# Reading a nanobody interface, substitution by substitution

The surface in question belongs to a disease resistance protein from lamiid plants: a row of strands and their neighboring loops, mixing charged, aromatic and aliphatic side chains. A nanobody of 122 residues covers it.

Target sequence: MQGDPMSMLEKLPNLQKLKLGTCSFVWKEMACHATGFPQLRSLSLSSLGNLEKWVIEDGAMPNLSHLEIYECLQLQMIPDGIKFLGSLKKMNIVHMPEEFCARVHVNDDGREGIDFHKVIHVYPLLPSPYDHP

Starting nanobody: QVQLVESGGGSVQAGGSLRLSCAASGSIYSVLAMGWYRQAPGKQRELVAAITSNGITKYADFVKGRFTISRDNAKNTVYLQMNSLKPEDTAVYYCKAQATSGPFLWDIRDYWGQGTQVTVSS

The predicted pose of the binder on its target:
């Protein structure tokens, strides 16, 4: 039973905070299924070097308020399912490639119930040439 | 709170070398990136070099080949080795650190040093 740990974790009825680091998730694809993670409030995806695709089904993580994606350098785009996360208050995108960050900006037009400008904070992998205190 | 202390600035002749250091201290859980900016009188503050905790570096086009950034993660310290200095490198050099006070990134912040003067005479 060496399966995807997400399928087991998402069924835990009382899990409120989850951080997945380099050794925790080694697969190319991640799915958060409907009804999964019922009490999860904080999710961190940190340095998942093999992750290429992430899918969030409608009804997954109904109470998620805080999300961070940090140095997941193979992840190609933010999941469309972010639009289903009606409880989301803050999403940090940290040290992701410029192309990924640009794609987040395009998704800003999917505005059903989430104001992306107020929720999403981007900290690019490469700093701006000009920065002021 | 977090403090950045720069050192290593000063005056040198053109062609000379200087090594800048900046140490971050205080209420720090993790330092995600550190770097150097500079500001000459009447100009915008501009990136010189930056380095992430994983060693990914970026250099401004004007300094490529002359300056080397490095960091000691255990000491939360960044260094800038500046070789072949030119009079146009004269500026106040500022250290910047991007850091958190906890294991999640909700409180990620940028911190700046007070600056150190570098003066290069012709």
């Amino acid at each position: 039973m060496q399966g995807d740990p997400m399928s087991m974790l998402e069924k835990l009825p009382n899990l409120q905070k989850l951080k997945l680091g380099t050794c925790s998730f080694v697969w190319k694809e991640m799915a958060c299924h409907a009804t999964g993670f019922p009490q999860l409030r904080s999710l961190s995806l940190s340095s998942l070097g093999n992750l290429e695709k992430w899918v969030i089904e409608d009804g997954a993580m109904p109470n998620l308020s805080h999300l961070e994606i940090y140095e997941c350098l193979q992840l190609q785009m933010i999941p469309d399912g972010i639009k289903f996360l009606g409880s989301l208050k803050k999403m940090n995108i940290v040290h992701m490639p410029e192309e990924f960050c640009a794609r987040v900006h395009v998704n800003d037009d999917g505005r059903e119930g989430i104001d992306f400008h107020k929720v999403i904070h981007v900290y690019p992998l490469l700093p701006s040439p000009y920065d002021h205190p | 709170q977090v403090q950045l202390v720069e050192s290593g600035g000063g005056s040198v002749q053109a062609g000379g070398s200087l090594r800048l250091s900046c140490a971050a201290s205080g209420s720090i859980y993790s330092v995600l990136a550190m770097g150097w900016y500079r500001q000459a009188p009447g100009k915008q503050r501009e990136l010189v070099a930056a380095i992430t905790s994983n060693g990914i570096t970026k250099y401004a086009d004007f300094v490529k080949g002359r300056f080397t950034i490095s960091r000691d993660n255990a000491k939360n310290t960044v260094y800038l080795q500046m070789n072949s200095l030119k009079p146009e490198d004269t500026a106040v050099y500022y250290c910047k650190a991007q850091a958190t006070s906890g294991p999640f990134l909700w409180d990620i912040r940028d911190y700046w040093g007070q600056g150190t003067q570098v003066t290069v005479s012709s």

All structures and binding effects described here come from computational prediction, with no laboratory measurement behind them. Numbering runs sequentially along each chain and follows no antibody convention.

At the start, the nanobody's CDR1 and CDR2 loops face the target around Y70, E71 and L125, while CDR3 lies across the strands bearing K19, E68 and N92. Substitutions always refer to the nanobody. Each variant is built on and compared with the reference, the best design so far.

## W106F

W106 in CDR3 packs against the target's S42, H66, L67 and E68, with a backbone hydrogen bond to K90. Can a smaller ring do this job?

Result: The substitution is predicted to be tolerated, and the reference stands. Phenylalanine keeps only the H66 packing and the backbone bond, so tryptophan's extra surface seems dispensable.

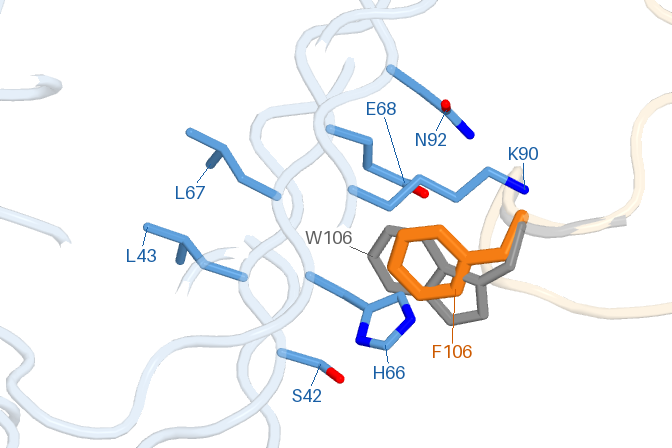
W106F beside target H66, E68 and K90, with the old side chain gray, the new one orange and target residues blue. In every panel, a dashed line is a polar contact in that particular model; a bond that most other predictions lack is treated as absent in the text.

## A33N + P103R + W106R

A33 in CDR1 grazes the target's H95. In CDR3, P103 bonds through its backbone to target K19, and W106 covers the H66 patch. What happens when all three turn polar?

Result: Predicted affinity falls sharply, and no reliable pose emerges. Arginines near the target's lysines could be repelled, but the three effects cannot be separated.

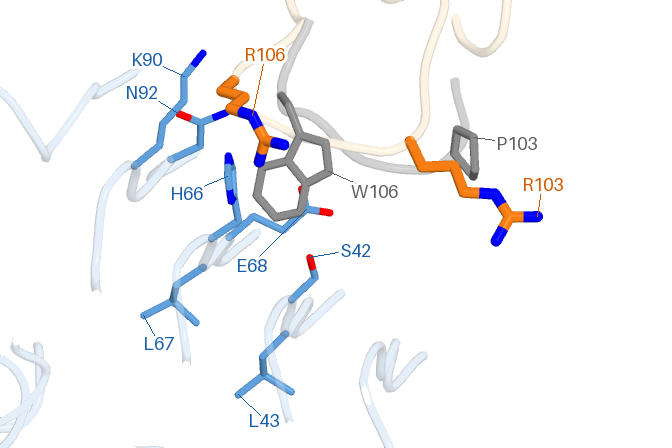
W106R and P103R laid onto the reference pose, with target H66, E68 and K90.

## L32N

L32 in CDR1 rests against the target's Y70. Will a polar side chain of similar size serve?

Result: This variant ranks far worse, with no dependable placement on the target. The tyrosine ring probably needs a nonpolar partner, and an amide is costly to remove from water.

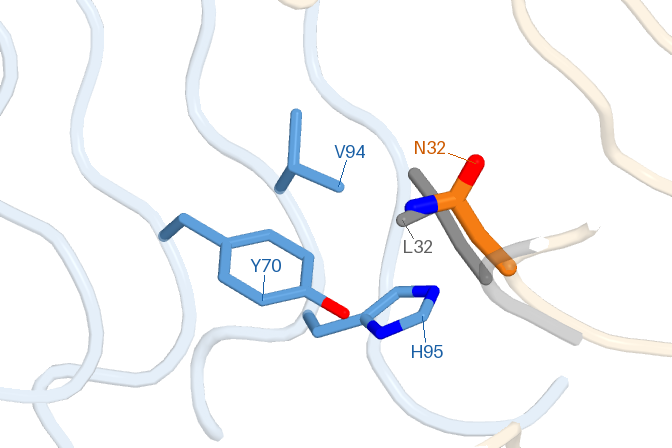
L32N with target Y70, V94 and H95.

## L32F + N54D + K58R

L32 packs on target Y70. In CDR2, N54 hydrogen-bonds to target E71 and K58 leans on target L126. How do a ring, an acid and an arginine fare in their places?

Result: The nanobody is predicted to bind much worse, and its pose is uncertain. Aspartate might repel E71, or phenylalanine might crowd Y70, but neither is tested alone.

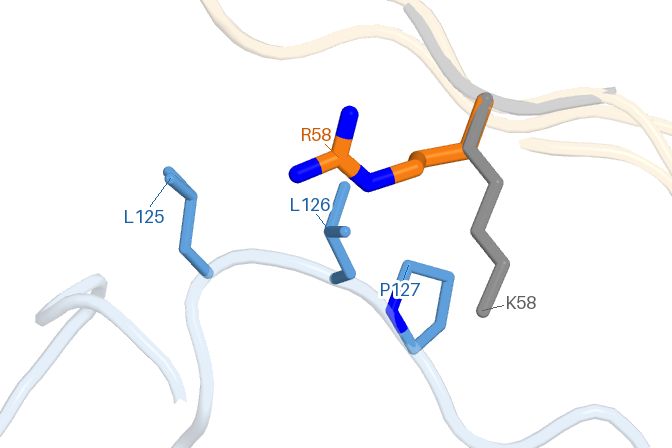
K58R laid onto the reference pose, near target L125, L126 and P127.

## N54G

Glycine removes the side chain of N54, which hydrogen-bonds to target E71. How much does that bond matter?

Result: The ranking is essentially unchanged, as is the reference. G54 makes no lasting target contact, suggesting that this bond contributes little here, or that glycine's flexibility compensates.

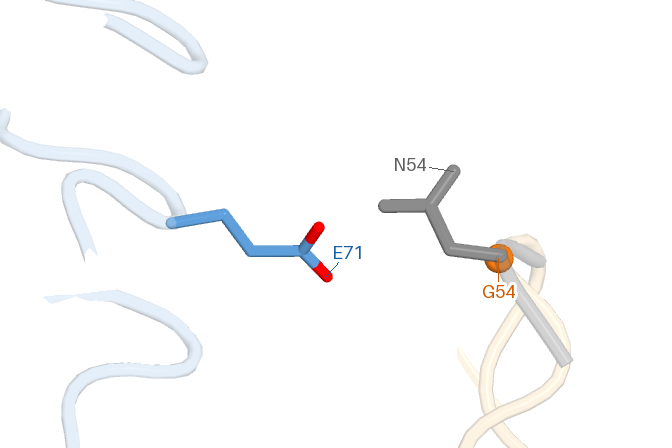
N54G beside target E71.

## T52S

T52 in CDR2 only brushes the target's E71, H95 and L125. What comes of removing its methyl group?

Result: Predicted affinity rises, and this variant becomes the reference. S52 hydrogen-bonds to E71, perhaps because its hydroxyl can turn more freely. Nanobody A33 gains packing on target L126, A50 on L125, and N54 bonds to target S47. Meanwhile K58 leaves L126, and W106 leaves L67 and E68.

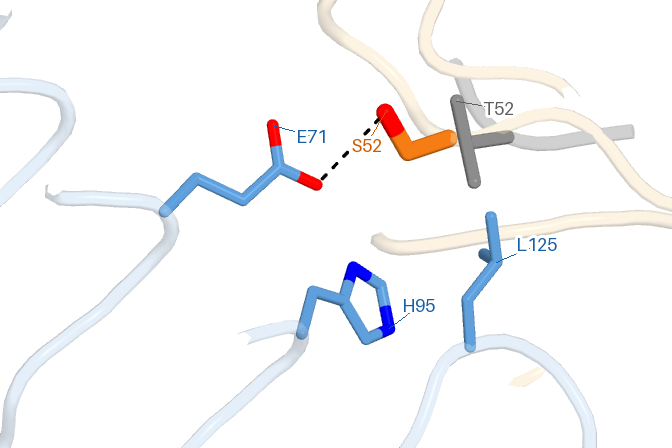
T52S among target E71, H95 and L125.

## L32G

L32 still packs against target Y70. Can the new reference do without this side chain?

Result: The loss is predicted to be severely damaging, leaving no credible pose. Together with L32N, this suggests that leucine's nonpolar bulk helps anchor the nanobody.

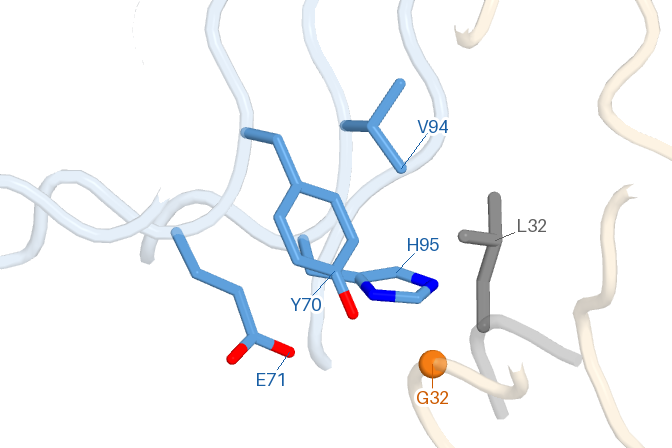
L32G near target Y70, E71, V94 and H95.

## A33N + A50V + Q98T

A33 touches target L126, A50 in CDR2 touches L125 and L126, and Q98 in CDR3 hydrogen-bonds to target H95. What if the alanines grow and the glutamine shortens?

Result: The variant ranks far worse and has no convincing pose. Crowding of the target leucines and loss of the H95 bond are both plausible, unseparated causes.

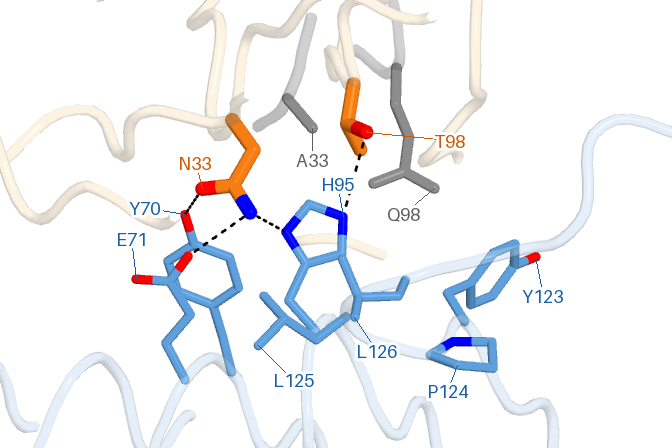
A33N and Q98T with target H95, L125 and L126.

## S53R

S53 in CDR2 hydrogen-bonds to target Y70. How does a long, positive side chain compare?

Result: Predicted affinity holds level, so serine stays. Arginine packs on Y70 in place of the bond, while nanobody A50 loses contact with target L125. The exchange appears roughly even.

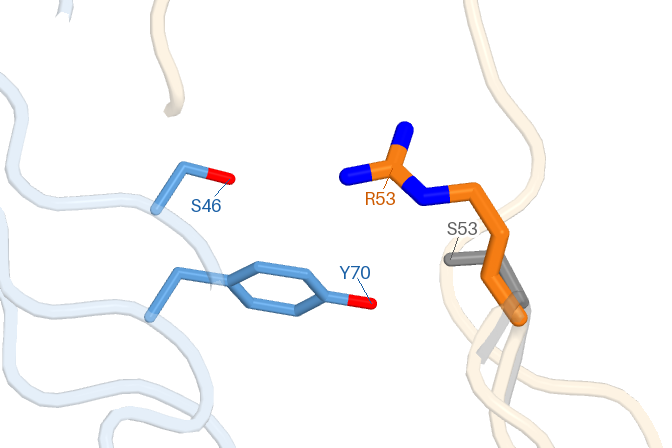
S53R beside target S46 and Y70.

## N54K

N54 now hydrogen-bonds to the target's S47 and E71, and packs on the latter. What does a positive charge do beside that glutamate?

Result: Predicted affinity falls. Lysine forms no salt bridge and only packs on S47. Nanobody I56 also loses E71, although D110 moves away from the like-charged target D131. Apparently a nearby opposite charge cannot replace well-placed hydrogen bonds.

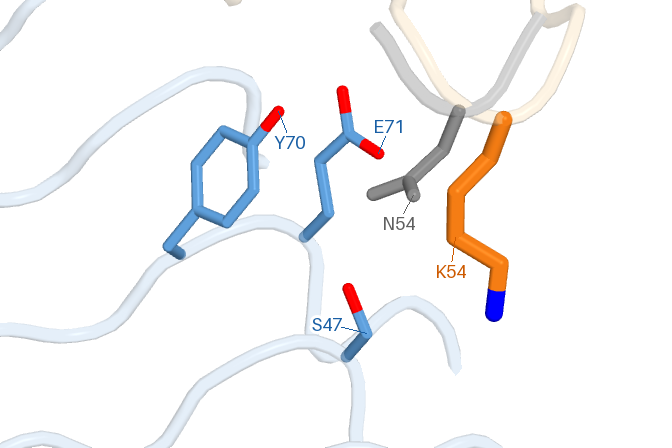
N54K with target S47, Y70 and E71.

## D110N

D110 in CDR3 sits close to another acid, the target's D131. Does neutralizing it matter?

Result: The substitution is predicted to be neutral and is not kept. N110 packs on D131, and the original repulsion may simply be mild.

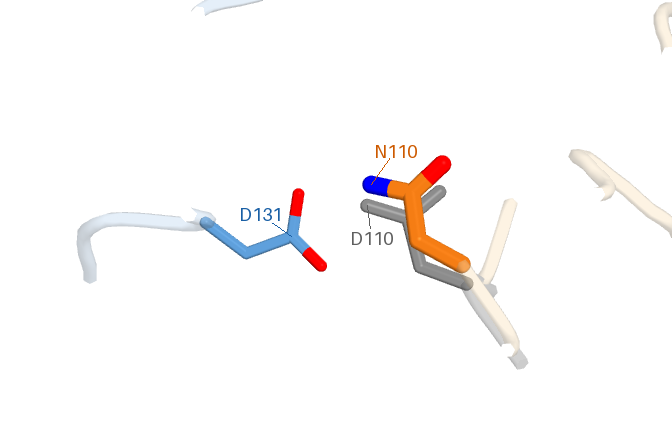
D110N beside target D131.

## K96R

K96 at the base of CDR3 packs on target L126. What changes with the same charge on a broader group?

Result: The variant ranks about the same, leaving the reference in place. R96 keeps L126 and bonds to the backbone of target P127, and framework R45 gains a backbone bond to target Y130. Nanobody I56 loses target L125, and D110 parts from target D131. These shifts may cancel.

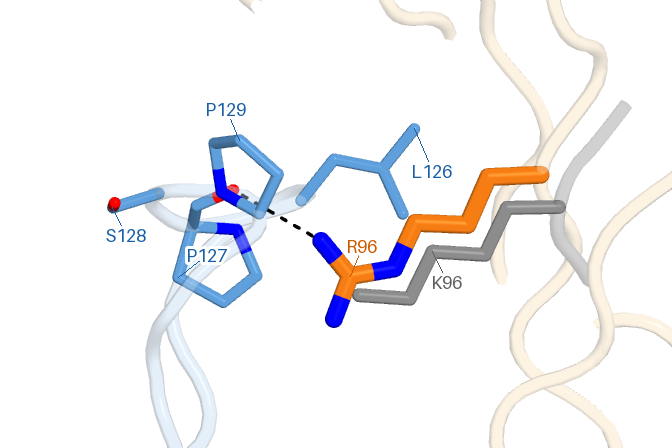
K96R along target L126, P127, S128 and P129.

## N54V

N54 bonds to target S47 and E71. How does a short, branched, nonpolar residue fit there?

Result: The nanobody is predicted to bind far worse, and no trustworthy pose is found. Valine cannot make those side-chain bonds. Since glycine is tolerated in the starting design, valine's branching may also strain the loop.

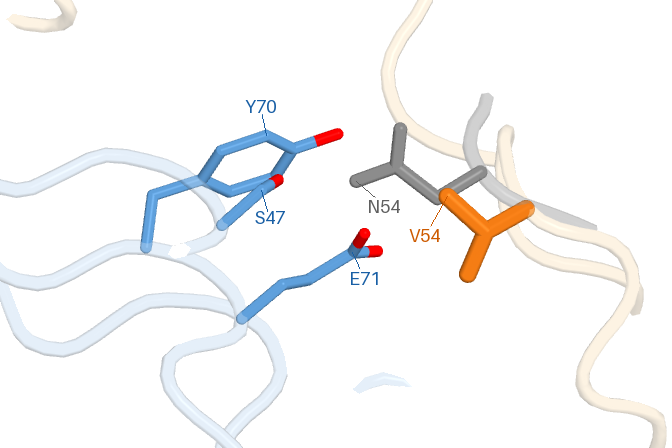
N54V near target S47, Y70 and E71.

## L105Q

L105 in CDR3 packs on the target's E68, Y70 and V94, with backbone bonds to E68 and N92. What follows from making it polar?

Result: The substitution is predicted to be advantageous and joins T52S in the reference. Q105 only skims E68 and N92. Nanobody W106 regains target L67 and E68 but loses S42, P103 loses its K19 bond, and F104 leaves E68. These contacts do not readily explain the gain.

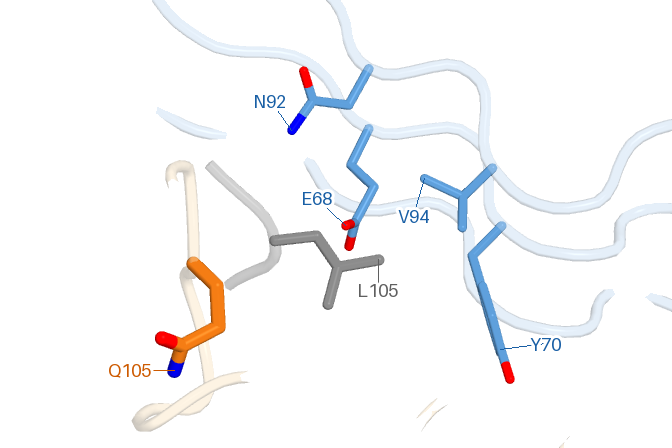
L105Q with target E68, Y70, N92 and V94.

## S53R + I56R + W106F

S53 bonds to target Y70, I56 in CDR2 packs on target E71 and L73, and W106 covers target H66 through E68 while bonding to K90. What do two arginines and a smaller ring do together?

Result: The variant ranks better, and all three substitutions enter the reference. R56 forms a salt bridge with E71, packs on L73 and bonds to the H95 backbone. R53 packs on Y70 and makes a backbone bond to it. F106 keeps tryptophan's contacts, adding S42 and a backbone bond to N92.

Elsewhere, nanobody L32 gains a backbone bond to Y70, K58 bonds to the backbone of target L125 and L126, and I108 loses target V94. S53R and W106F are each neutral on earlier references, which makes R56 a tempting explanation, but no variant isolates it.

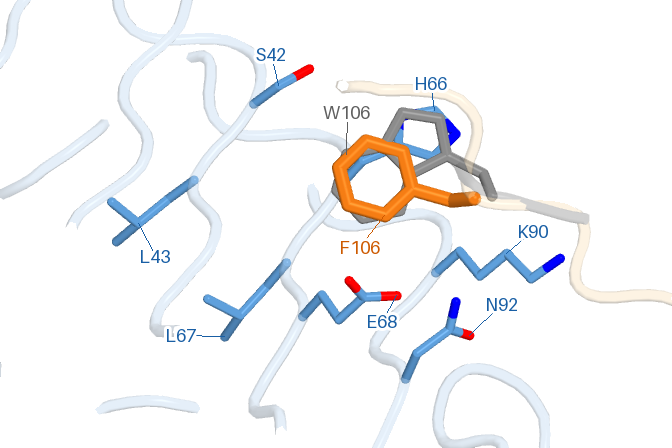
W106F with target S42, H66, L67, E68, K90 and N92.

## L32N + R53A + I108V

L32 and R53 both pack on target Y70 and make backbone bonds to it, while I108 in CDR3 touches target Y123. How does the interface respond to less nonpolar surface at all three?

Result: Predicted affinity drops steeply, and the pose becomes unreliable. L32N alone does similar harm in the starting design, so it may suffice here. The other two effects remain unknown.

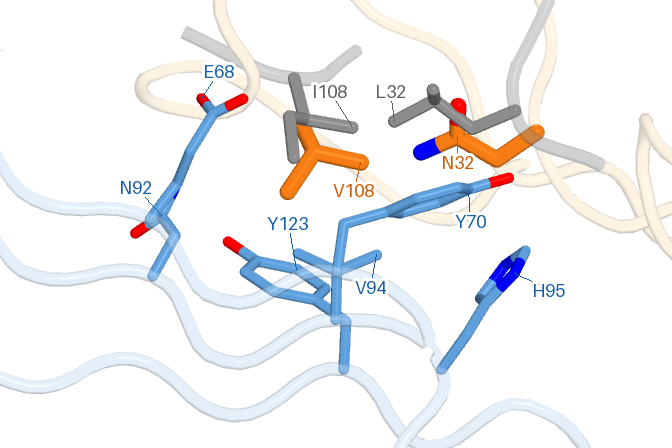
L32N and I108V near target Y70, V94 and Y123.

## N54L

N54 retains its bonds to target S47 and E71. Can leucine, of similar size, stand in?

Result: This variant ranks worse. L54 packs on both residues but bonds to neither. Nanobody R53 and K58 lose their hydrogen bonds to target Y70, L125 and L126, while I108 regains target V94. The polar network of CDR2 seems to loosen.

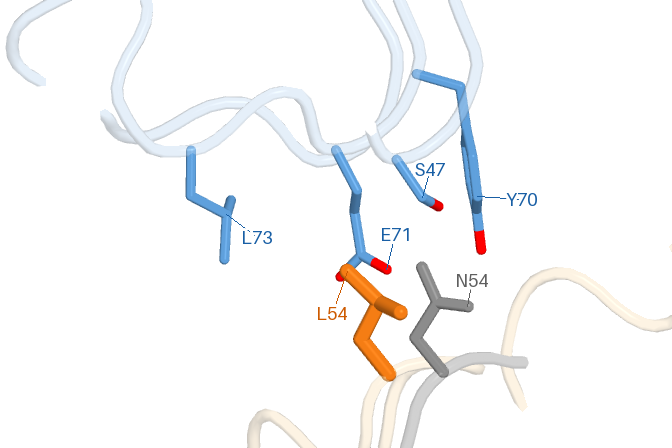
N54L among target S47, Y70, E71 and L73.

## L32F + R56Q + F106I

L32 lies on target Y70, R56 forms the salt bridge to target E71, and F106 covers target S42 and H66 through E68. What happens when the first gains a ring, the second loses its charge and the third loses its ring?

Result: The combination is predicted to be highly damaging, with no settled pose. Any of the three could be responsible, as each alters an established contact.

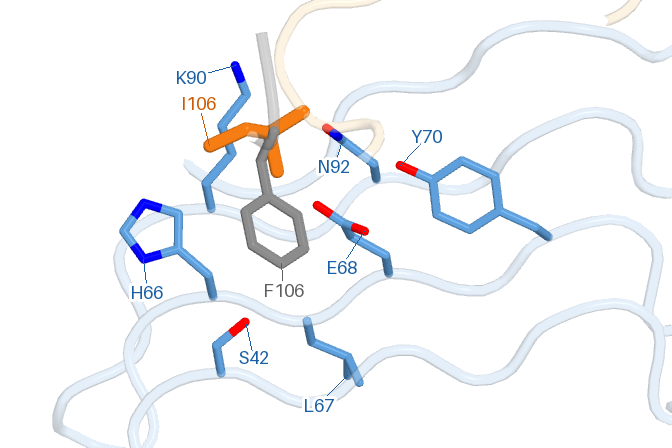
F106I near target S42, H66, L67 and E68.

## What the target asks of a binder

The best design carries T52S + S53R + I56R + L105Q + W106F. It ranks far better than the start, and its predicted interface is moderately confident.

Final nanobody: QVQLVESGGGSVQAGGSLRLSCAASGSIYSVLAMGWYRQAPGKQRELVAAISRNGRTKYADFVKGRFTISRDNAKNTVYLQMNSLKPEDTAVYYCKAQATSGPFQFDIRDYWGQGTQVTVSS

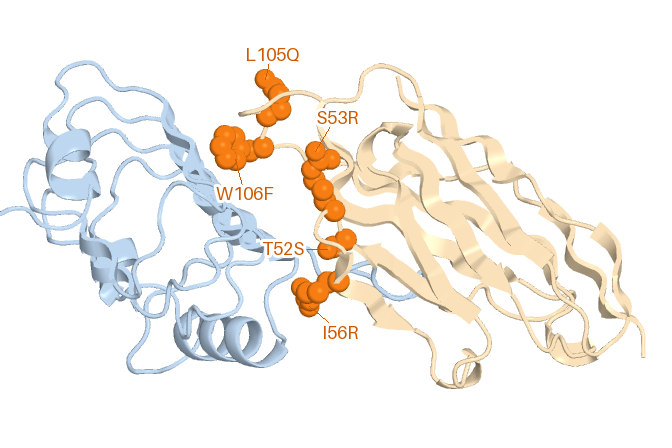
The final complex, with the target pale blue, the nanobody pale orange and the side chains that differ from the start as orange spheres.

The predictions favor leucine at nanobody position 32, against target Y70. Around target E71 they favor hydrogen-bond donors: a small serine at 52, asparagine at 54 and, with less direct evidence, arginine at 56. Position 53 accepts serine or arginine.

In CDR3, the models accept either tested aromatic at 106, over the target's H66 to E68 strand, and prefer glutamine to leucine at 105. Nanobody A33 and A50 against the target's L125 and L126 stretch, and Q98 bonding to target H95, are reasonable to keep, though they are changed only in combinations.

The predictions argue against asparagine or glycine at 32, and against lysine, valine or leucine at 54. Removing the charge at 110 or lengthening the side chain at 96 brings no expected benefit.